# Editing a nanobody against a TetR family regulator

An arginine stands beside a patch of leucines on this target, a TetR family transcriptional regulator from Actinomycetes, placing a positive charge at the edge of a largely helical, hydrophobic site. The binder was a nanobody of 119 residues, and the target sequence may represent just one domain.

Target: MLRHTLTAAARTRSGLRPHARALRESMSAVVHRVLTEARAAGGLAAGLDIDLETARLYALLDGLSLRAVAGEPDSPRAVLRHHLDTLP

Starting nanobody: QVQLVESGGGLVQPGGSLRLSCAASGSISSIILMGWYRQAPGEQRESVASMFAFDALFYADSVKGRFTISRDNAKNTVALQMNSLKPEDTAVYYCHADILGGYPVPEYWGQGTQVTVSS

Structure prediction before any mutation:
Amino acid sequence: MLRHTLTAAARTRSGLRPHARALRESMSAVVHRVLTEARAAGGLAAGLDIDLETARLYALLDGLSLRAVAGEPDSPRAVLRHHLDTLP
Amino acid sequence: QVQLVESGGGLVQPGGSLRLSCAASGSISSIILMGWYRQAPGEQRESVASMFAFDALFYADSVKGRFTISRDNAKNTVALQMNSLKPEDTAVYYCHADILGGYPVPEYWGQGTQVTVSS
């Protein structure tokens, strides 16, 4: 189990590096737009640093995805929901 | 290529409810976000609700508690349940999807469905 999970993760990072960059760019851009629109709609603090919060949210999503690949029985939806609920 | 088809719009009285549906077809495995925008006459199009990775949900402040976005993965559809409708909700509602594809992110729009809240 662990060896297969680590092998799959390694193959994804090394064998799909150009696709991983495209995925990261697409996801980061979508996160940035969503946070920008939420702030404009009054759902987030007007002074929120969108670039910093984009980096934070993307890092969380990346970490939740990595844990899911490793078979960790976390509650990624609950973790993400909590993060979003605590944004100022 | 992705095609988005909205349905469920119509005329309703204040306090009423409507359920919008958006069916996606085509190259749908590349969709990374789906959601709803709306545009009233003379207004800018605004985000209403969206669903992102791990079913992360985002709502405009003006619709929180009244609108619910949900997904039916078996039918590749996203629905918007709209309750306690107000005249201010009158707009054309558009389904929207972002597709994995680098930067700028490719996006697709439905044709729109009219929602009218009037007594």

All structures and effects described here are computed predictions, plausible but untested by experiment. Residues are numbered sequentially along each chain, not by an antibody scheme.

In the starting model, the nanobody's CDR1 and CDR3 loops lay along the target helix carrying Ser26, Met27 and Val30, while CDR2 reached the target's Leu61, Leu64, Leu80 and that arginine, Arg77. Each design was made from the best one so far, called the reference, and compared with it. Edited residues always belong to the nanobody.

## 1. Tyrosine in place of Phe54, glutamine in place of Glu107

Phe54, in CDR2, rested against the target's Leu64, Pro76 and Leu80, and Glu107, in CDR3, grazed the target's Arg33. With both edits, predicted affinity was higher, and this design became the reference. Tyr54 now lay against the target's Arg77, while Gln107 stayed at the fringe of Arg33. An aromatic ring can pair well with an arginine, but neither edit could be credited separately.

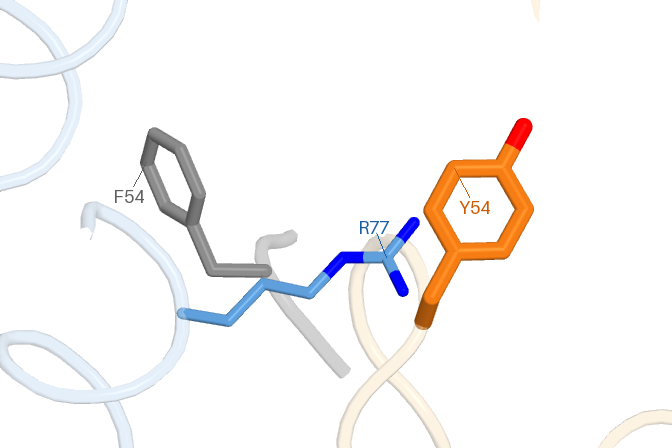
Tyrosine in place of Phe54 beside the target's Arg77, with the old binder laid onto the new pose; in close-ups the old side chain is gray, the new one orange and target residues blue. Throughout, dashed lines are the polar contacts of just the one model drawn; the description keeps to bonds found in a majority of the models.

## 2. Serine in place of Phe58, glutamine in place of Asp98

In the reference, Phe58 of CDR2 only brushed the target's Ala38, whereas Asp98 of CDR3 touched the target's Val30 and formed a salt bridge with its Arg33. The pair was predicted to be strongly deleterious. The nanobody could no longer be placed reliably. Losing a large hydrophobic ring, a complementary charge or both could account for that.

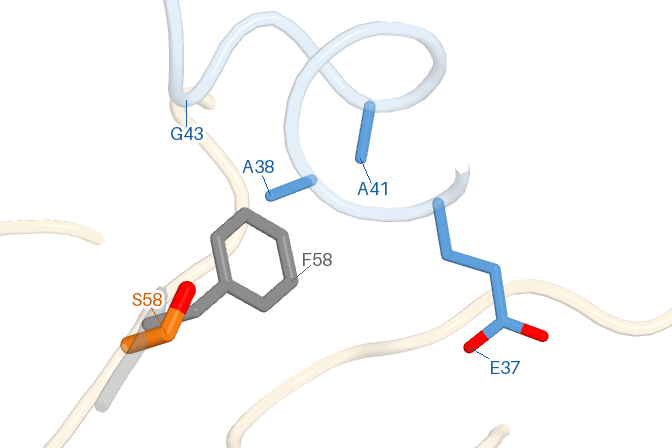
Serine in place of Phe58, laid onto the earlier pose near the target's Glu37, Ala38, Ala41 and Gly43.

## 3. Glutamine in place of Phe52

Phe52, in CDR2, leaned on the target's Leu61. The predicted effect of this edit was strongly negative, and no dependable binding pose emerged. A polar amide is probably costly to bury against leucine, which offers it no side-chain hydrogen bonds.

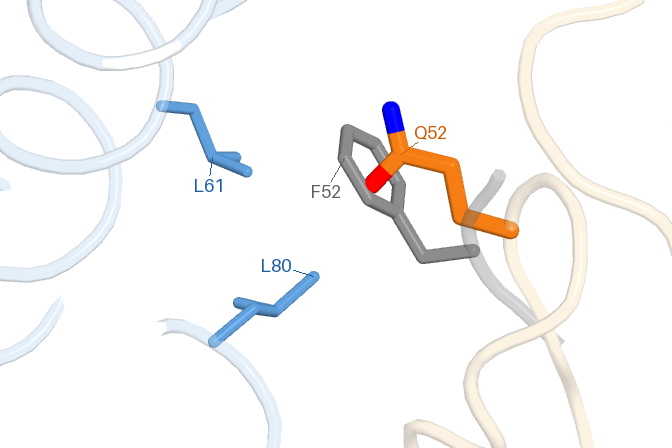
Glutamine in place of Phe52, laid onto the earlier pose with the target's Leu61 and Leu80.

## 4. Leucine in place of Phe52

This edit replaced the same ring against the target's Leu61 with a branched aliphatic side chain. The modelled interface improved greatly, and the design became the reference. Leu52 kept the Leu61 contact. Elsewhere, the nanobody's Tyr54 gained a hydrogen bond to the target's Ser65, and its framework Lys64 reached the target's Gly43. Leucine likely preserved the hydrophobic character that glutamine lacked while letting the loop seat better than the rigid ring had.

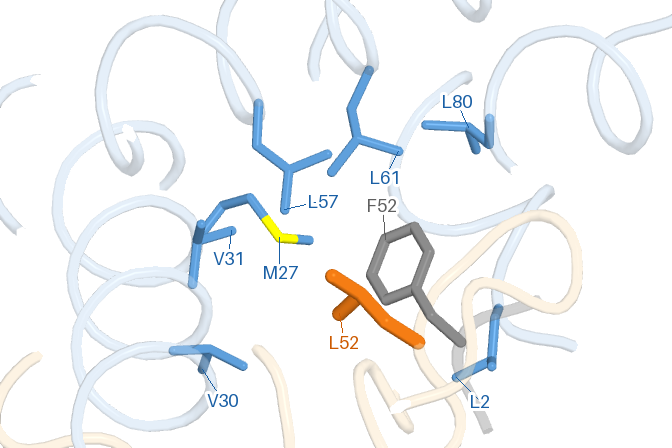
Leucine in place of Phe52 among the target's Met27, Val30, Val31, Leu61 and Leu80.

## 5. Tyrosine in place of Ile31

Ile31, in CDR1, had no persistent contact with the target. Predicted affinity was much lower with tyrosine there. The new ring found no steady partner either, and the nanobody's Tyr54 lost touch with the target's Leu61. A bulky residue may have disturbed the loops, but the contacts did not explain so large an effect.

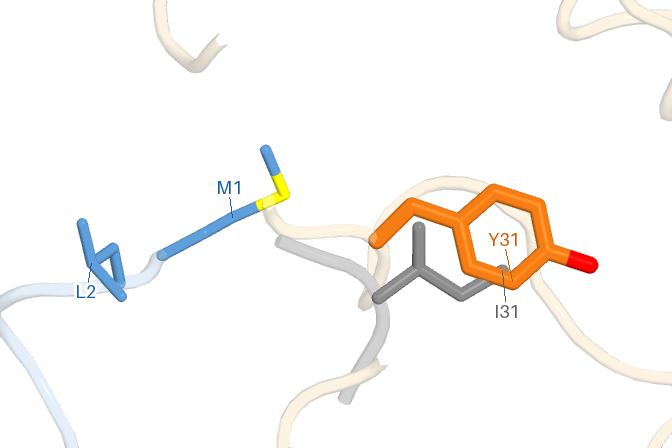
Tyrosine in place of Ile31 near the target's Met1 and Leu2.

## 6. Tyrosine in place of Met34

Met34, at the end of CDR1, also made no lasting target contact. This edit was predicted to be neutral, so the reference stood. Tyr34 likewise stayed out of the interface, which probably explains the indifference.

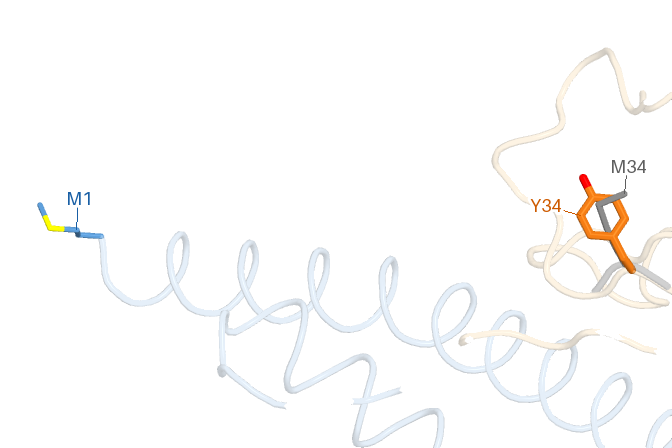
Tyrosine in place of Met34, with the target's Met1.

## 7. Valine in place of Ile32

Ile32, in CDR1, sat against the target's Val30. Shortening it by one carbon left predicted affinity essentially unchanged. Val32 touched both Met27 and Val30 of the target, the nanobody's Leu52 reached Met27, and its Leu100 met Ser26 and Met27. Neighbouring side chains seemed to take up the space without any net gain.

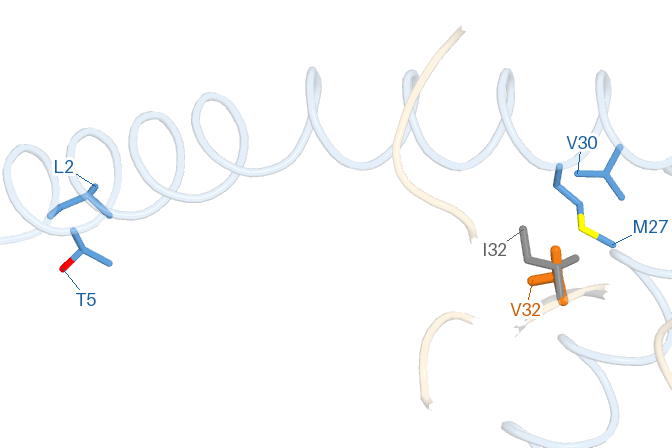
Valine in place of Ile32 beside the target's Met27 and Val30.

## 8. Threonine in place of Tyr54

By now Tyr54 was nestled among the target's Leu61, Leu64, Pro76, Arg77 and Leu80, with a hydrogen bond to Ser65. Threonine was predicted to destabilize the complex severely, and the pose became uncertain. Although threonine keeps a hydroxyl, it is presumably too short to fill that pocket or reach the serine.

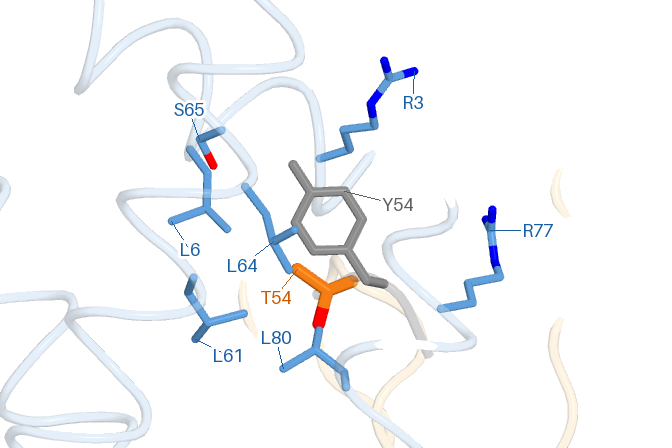
Threonine in place of Tyr54, laid onto the earlier pose with the target's Leu61, Leu64, Ser65, Arg77 and Leu80.

## 9. Tyrosine in place of Leu57

The nanobody's Leu57, in CDR2, made only glancing contact with the target's Leu84. The modelled interface neither improved nor deteriorated appreciably. Tyr57 reached the target's Arg81, and a like-charge approach between the nanobody's Arg71 and the target's Arg77 disappeared. However, the nanobody's Leu52 and Leu100 parted from the target's Leu61 and Leu23, respectively, so gains and losses may have cancelled.

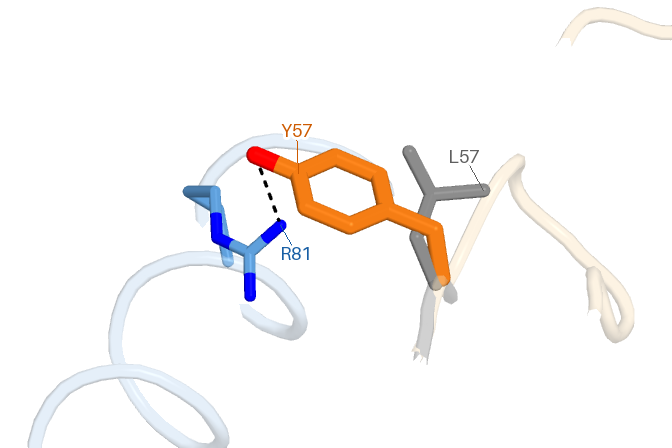
Tyrosine in place of Leu57 next to the target's Arg81.

## 10. Asparagine in place of Ser29, isoleucine in place of Leu33

Both positions are in CDR1: Ser29 had no regular partner, while Leu33 covered the target's Val30 and Val34. Together the edits were predicted to be deleterious. Ile33 kept both valine contacts, the nanobody's Asn29 and Ile31 formed backbone hydrogen bonds with the target's Thr5, and its Met51 met the target's Leu2. These additions near the target's N-terminus did not explain the decline, and neither edit could be singled out.

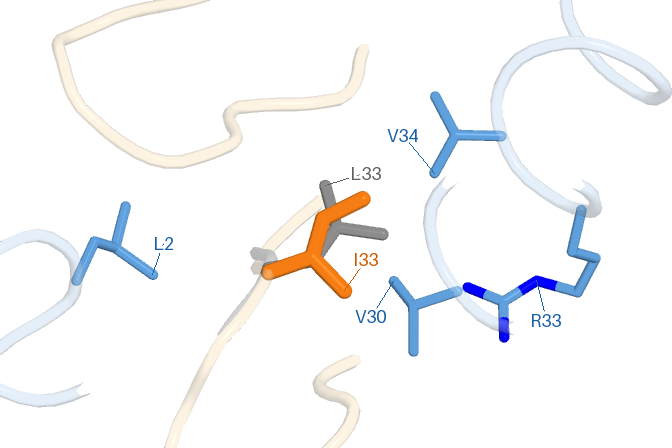
Isoleucine in place of Leu33, with the target's Leu2, Val30, Arg33 and Val34.

## 11. Leucine in place of Ile32

This edit moved the branch point of the side chain touching the target's Val30. The predicted effect was negligible. Leu32 lay against the target's Met27 instead, exchanging one hydrophobic neighbour for another. Taken with the valine design, this suggested a position that accepts several aliphatic shapes.

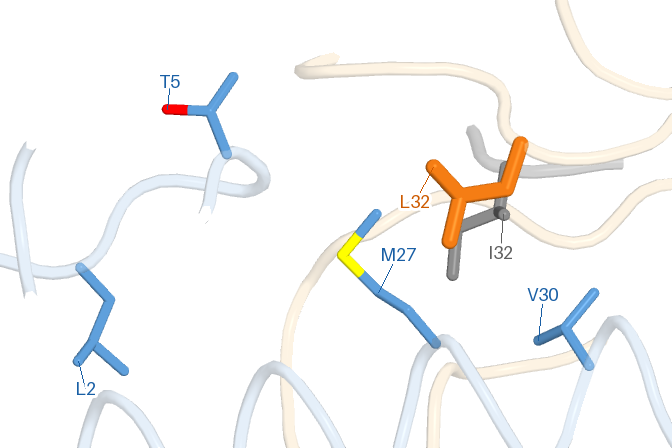
Leucine in place of Ile32 near the target's Met27 and Val30.

## 12. Valine in place of Ile31, glycine in place of Asp98

Ile31 had no stable hold on the target, while Asp98 touched the target's Val30 and paired with its Arg33. The modelled interface deteriorated sharply. The nanobody adopted a different pose, in which neither new residue made steady contact. Loss of the salt bridge is a plausible cause and would fit design 2, but Asp98 was not edited alone, and position 31 had also proved sensitive.

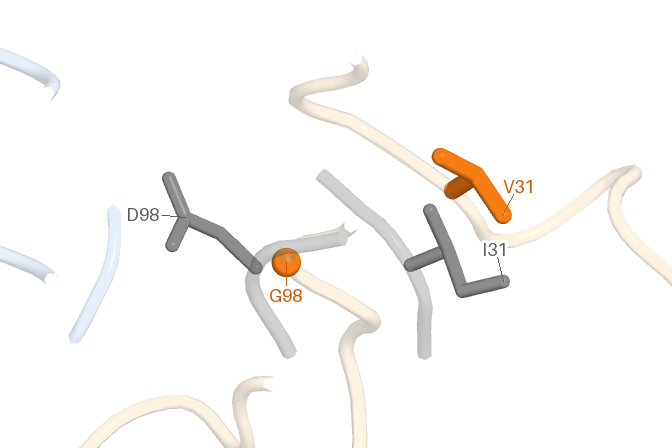
Glycine in place of Asp98 and valine in place of Ile31, with the old binder laid onto the new pose and no target residue close enough to draw.

## 13. Tyrosine in place of Ser29

Ser29 lay in CDR1 without a consistent target contact. Predicted affinity was about the same with tyrosine. The ring did not engage the target, so there appeared to be room here but little to gain from filling it.

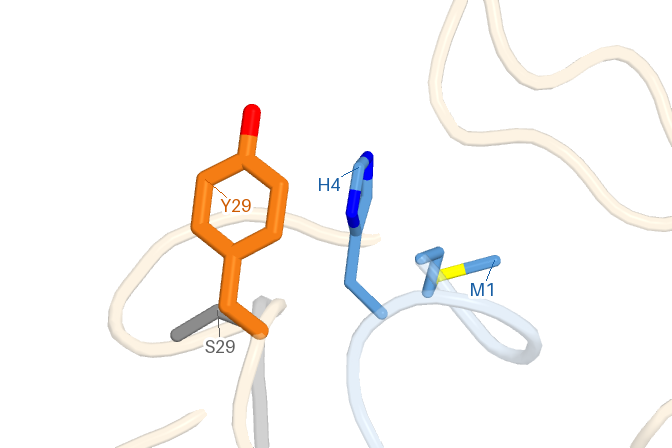
Tyrosine in place of Ser29 near the target's Met1 and His4.

## 14. Phenylalanine in place of Tyr54, glycine in place of Asp55

Tyr54 occupied its pocket and bonded to the target's Ser65, while neighbouring Asp55 formed a salt bridge with the target's Arg77. The combination was predicted to destabilize the complex greatly. Phe54 shifted to the target's Leu2, Arg81 and Leu84, retaining Arg77 and Leu80, and Gly55 merely skimmed Arg81. The nanobody's Leu52 lost the target's Leu61, although its Ser47 and Ala56 gained the target's Glu37 and Leu84, respectively. With both polar anchors gone and a flexible glycine added, CDR2 seemed to have slid out of position.

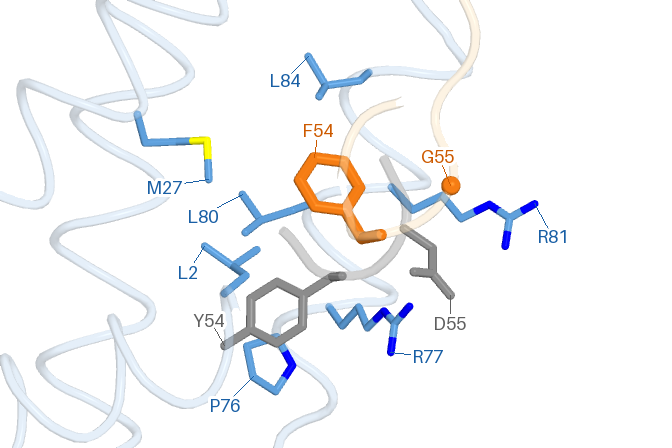
Phenylalanine in place of Tyr54 and glycine in place of Asp55, with the target's Pro76, Arg77, Leu80, Arg81 and Leu84.

## 15. Valine in place of Leu57

The nanobody's Leu57 just reached the target's Leu84. Valine was predicted to be neutral. It kept the same marginal contact, consistent with a side chain that contributes little directly to the interface.

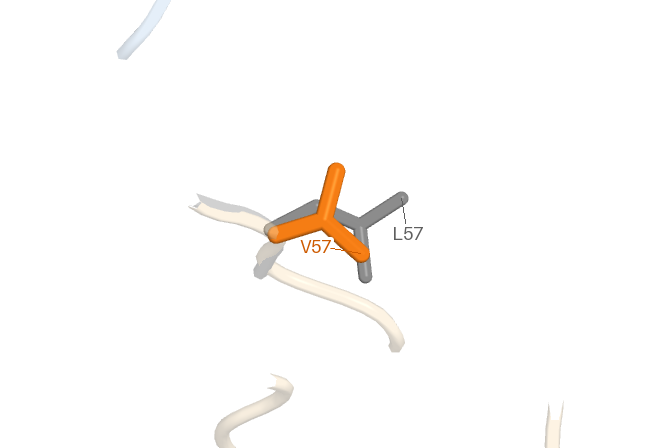
Valine in place of Leu57, with no target residue close enough to draw.

## 16. Phenylalanine in place of Tyr54, glutamate in place of Gln107

These edits undid design 1, now with Leu52 present. Tyr54 had filled its pocket and bonded to the target's Ser65, and Gln107 had grazed the target's Arg33. There was no appreciable change in predicted affinity. Phe54 stayed in the pocket against the target's Leu61, Leu64, Ser65 and Pro76, and Glu107 formed a salt bridge with Arg33.

The ring therefore seemed to matter more than its hydroxyl, though the new salt bridge may have offset the lost hydrogen bond. This also pointed to the loss of Asp55 as the likelier problem in design 14.

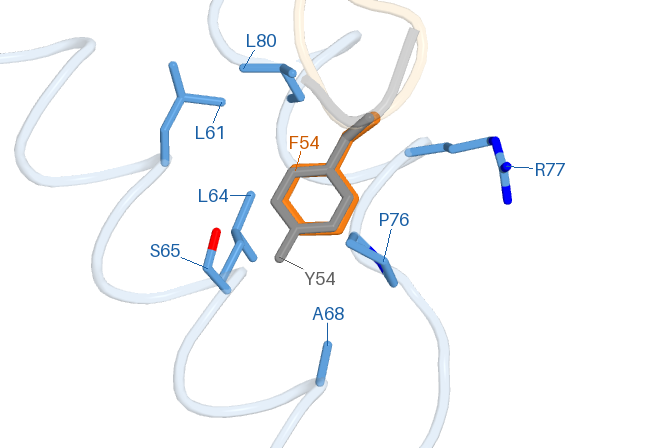
Phenylalanine in place of Tyr54 among the target's Leu61, Leu64, Ser65, Pro76, Arg77 and Leu80.

## 17. Alanine in place of Leu57

This edit trimmed the side chain bordering the target's Leu84 to a methyl group. It was predicted to be beneficial, and the design became the reference. Ala57 still only brushed Leu84. The nanobody's Arg71 moved away from the target's Arg77, while its Leu52 and Tyr54 both lost the target's Leu61. Relief of charge repulsion may have helped, but it also occurred with tyrosine here, without net benefit, so the contacts left the gain largely unexplained.

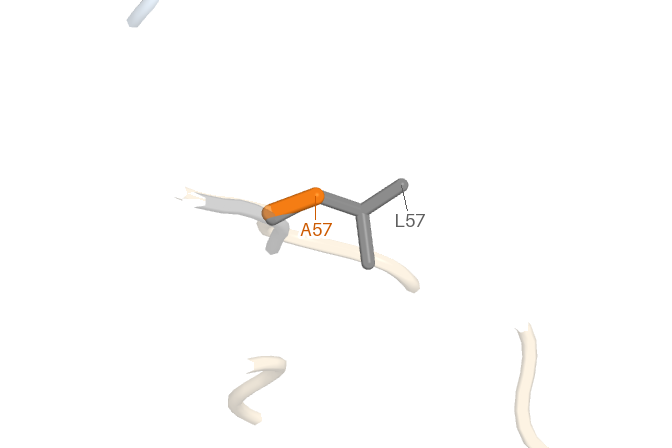
Alanine in place of Leu57, with no target residue close enough to draw.

## What the target wants

Design 17 was the best overall, with a confidently modelled interface and much higher predicted affinity than the start. It carried leucine in place of Phe52, tyrosine in place of Phe54, alanine in place of Leu57 and glutamine in place of Glu107.

Final nanobody: QVQLVESGGGLVQPGGSLRLSCAASGSISSIILMGWYRQAPGEQRESVASMLAYDAAFYADSVKGRFTISRDNAKNTVALQMNSLKPEDTAVYYCHADILGGYPVPQYWGQGTQVTVSS

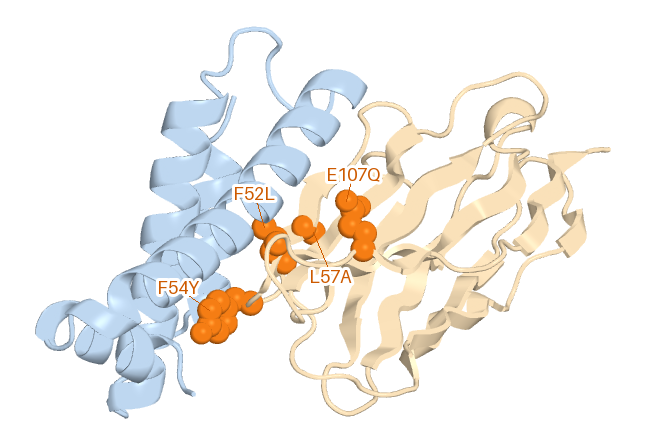
The final complex, with the target pale blue, the nanobody pale orange and side chains that differ from the start as orange spheres.

The predictions favored a hydrophobic centre flanked by charge pairs. At nanobody position 52, which ended against the target's Val34, they preferred leucine to phenylalanine and strongly disfavored glutamine. Position 54 called for an aromatic ring beside the target's Leu64 and Pro76, with tyrosine also reaching Ser65. The nanobody's Ile32 and Leu33 covered the target's Met27, Val30 and Val34, and valine or leucine served about equally at 32. Its Phe58 lay against the target's Val34, Leu35, Ala38 and Leu84, and its Tyr103 and Val105 extended the cover along the target helix from Ala22 to Val30.

Around that centre, the predictions favored keeping the nanobody's Asp55 opposite the target's Arg77 and its Asp98 opposite Arg33, although these aspartates, like Phe58, were only replaced alongside another edit. The nanobody's framework added hydrogen bonds from Tyr37, Asp61 and Lys64 to the target's Glu37, Ala41 and Gly43, respectively. Alanine was the best residue tried at nanobody position 57, and tyrosine at 29 or 34 brought nothing. The changes to avoid, according to the predictions, were a polar side chain at 52, a short one at 54, a bulky ring at 31, and combinations that removed either aspartate.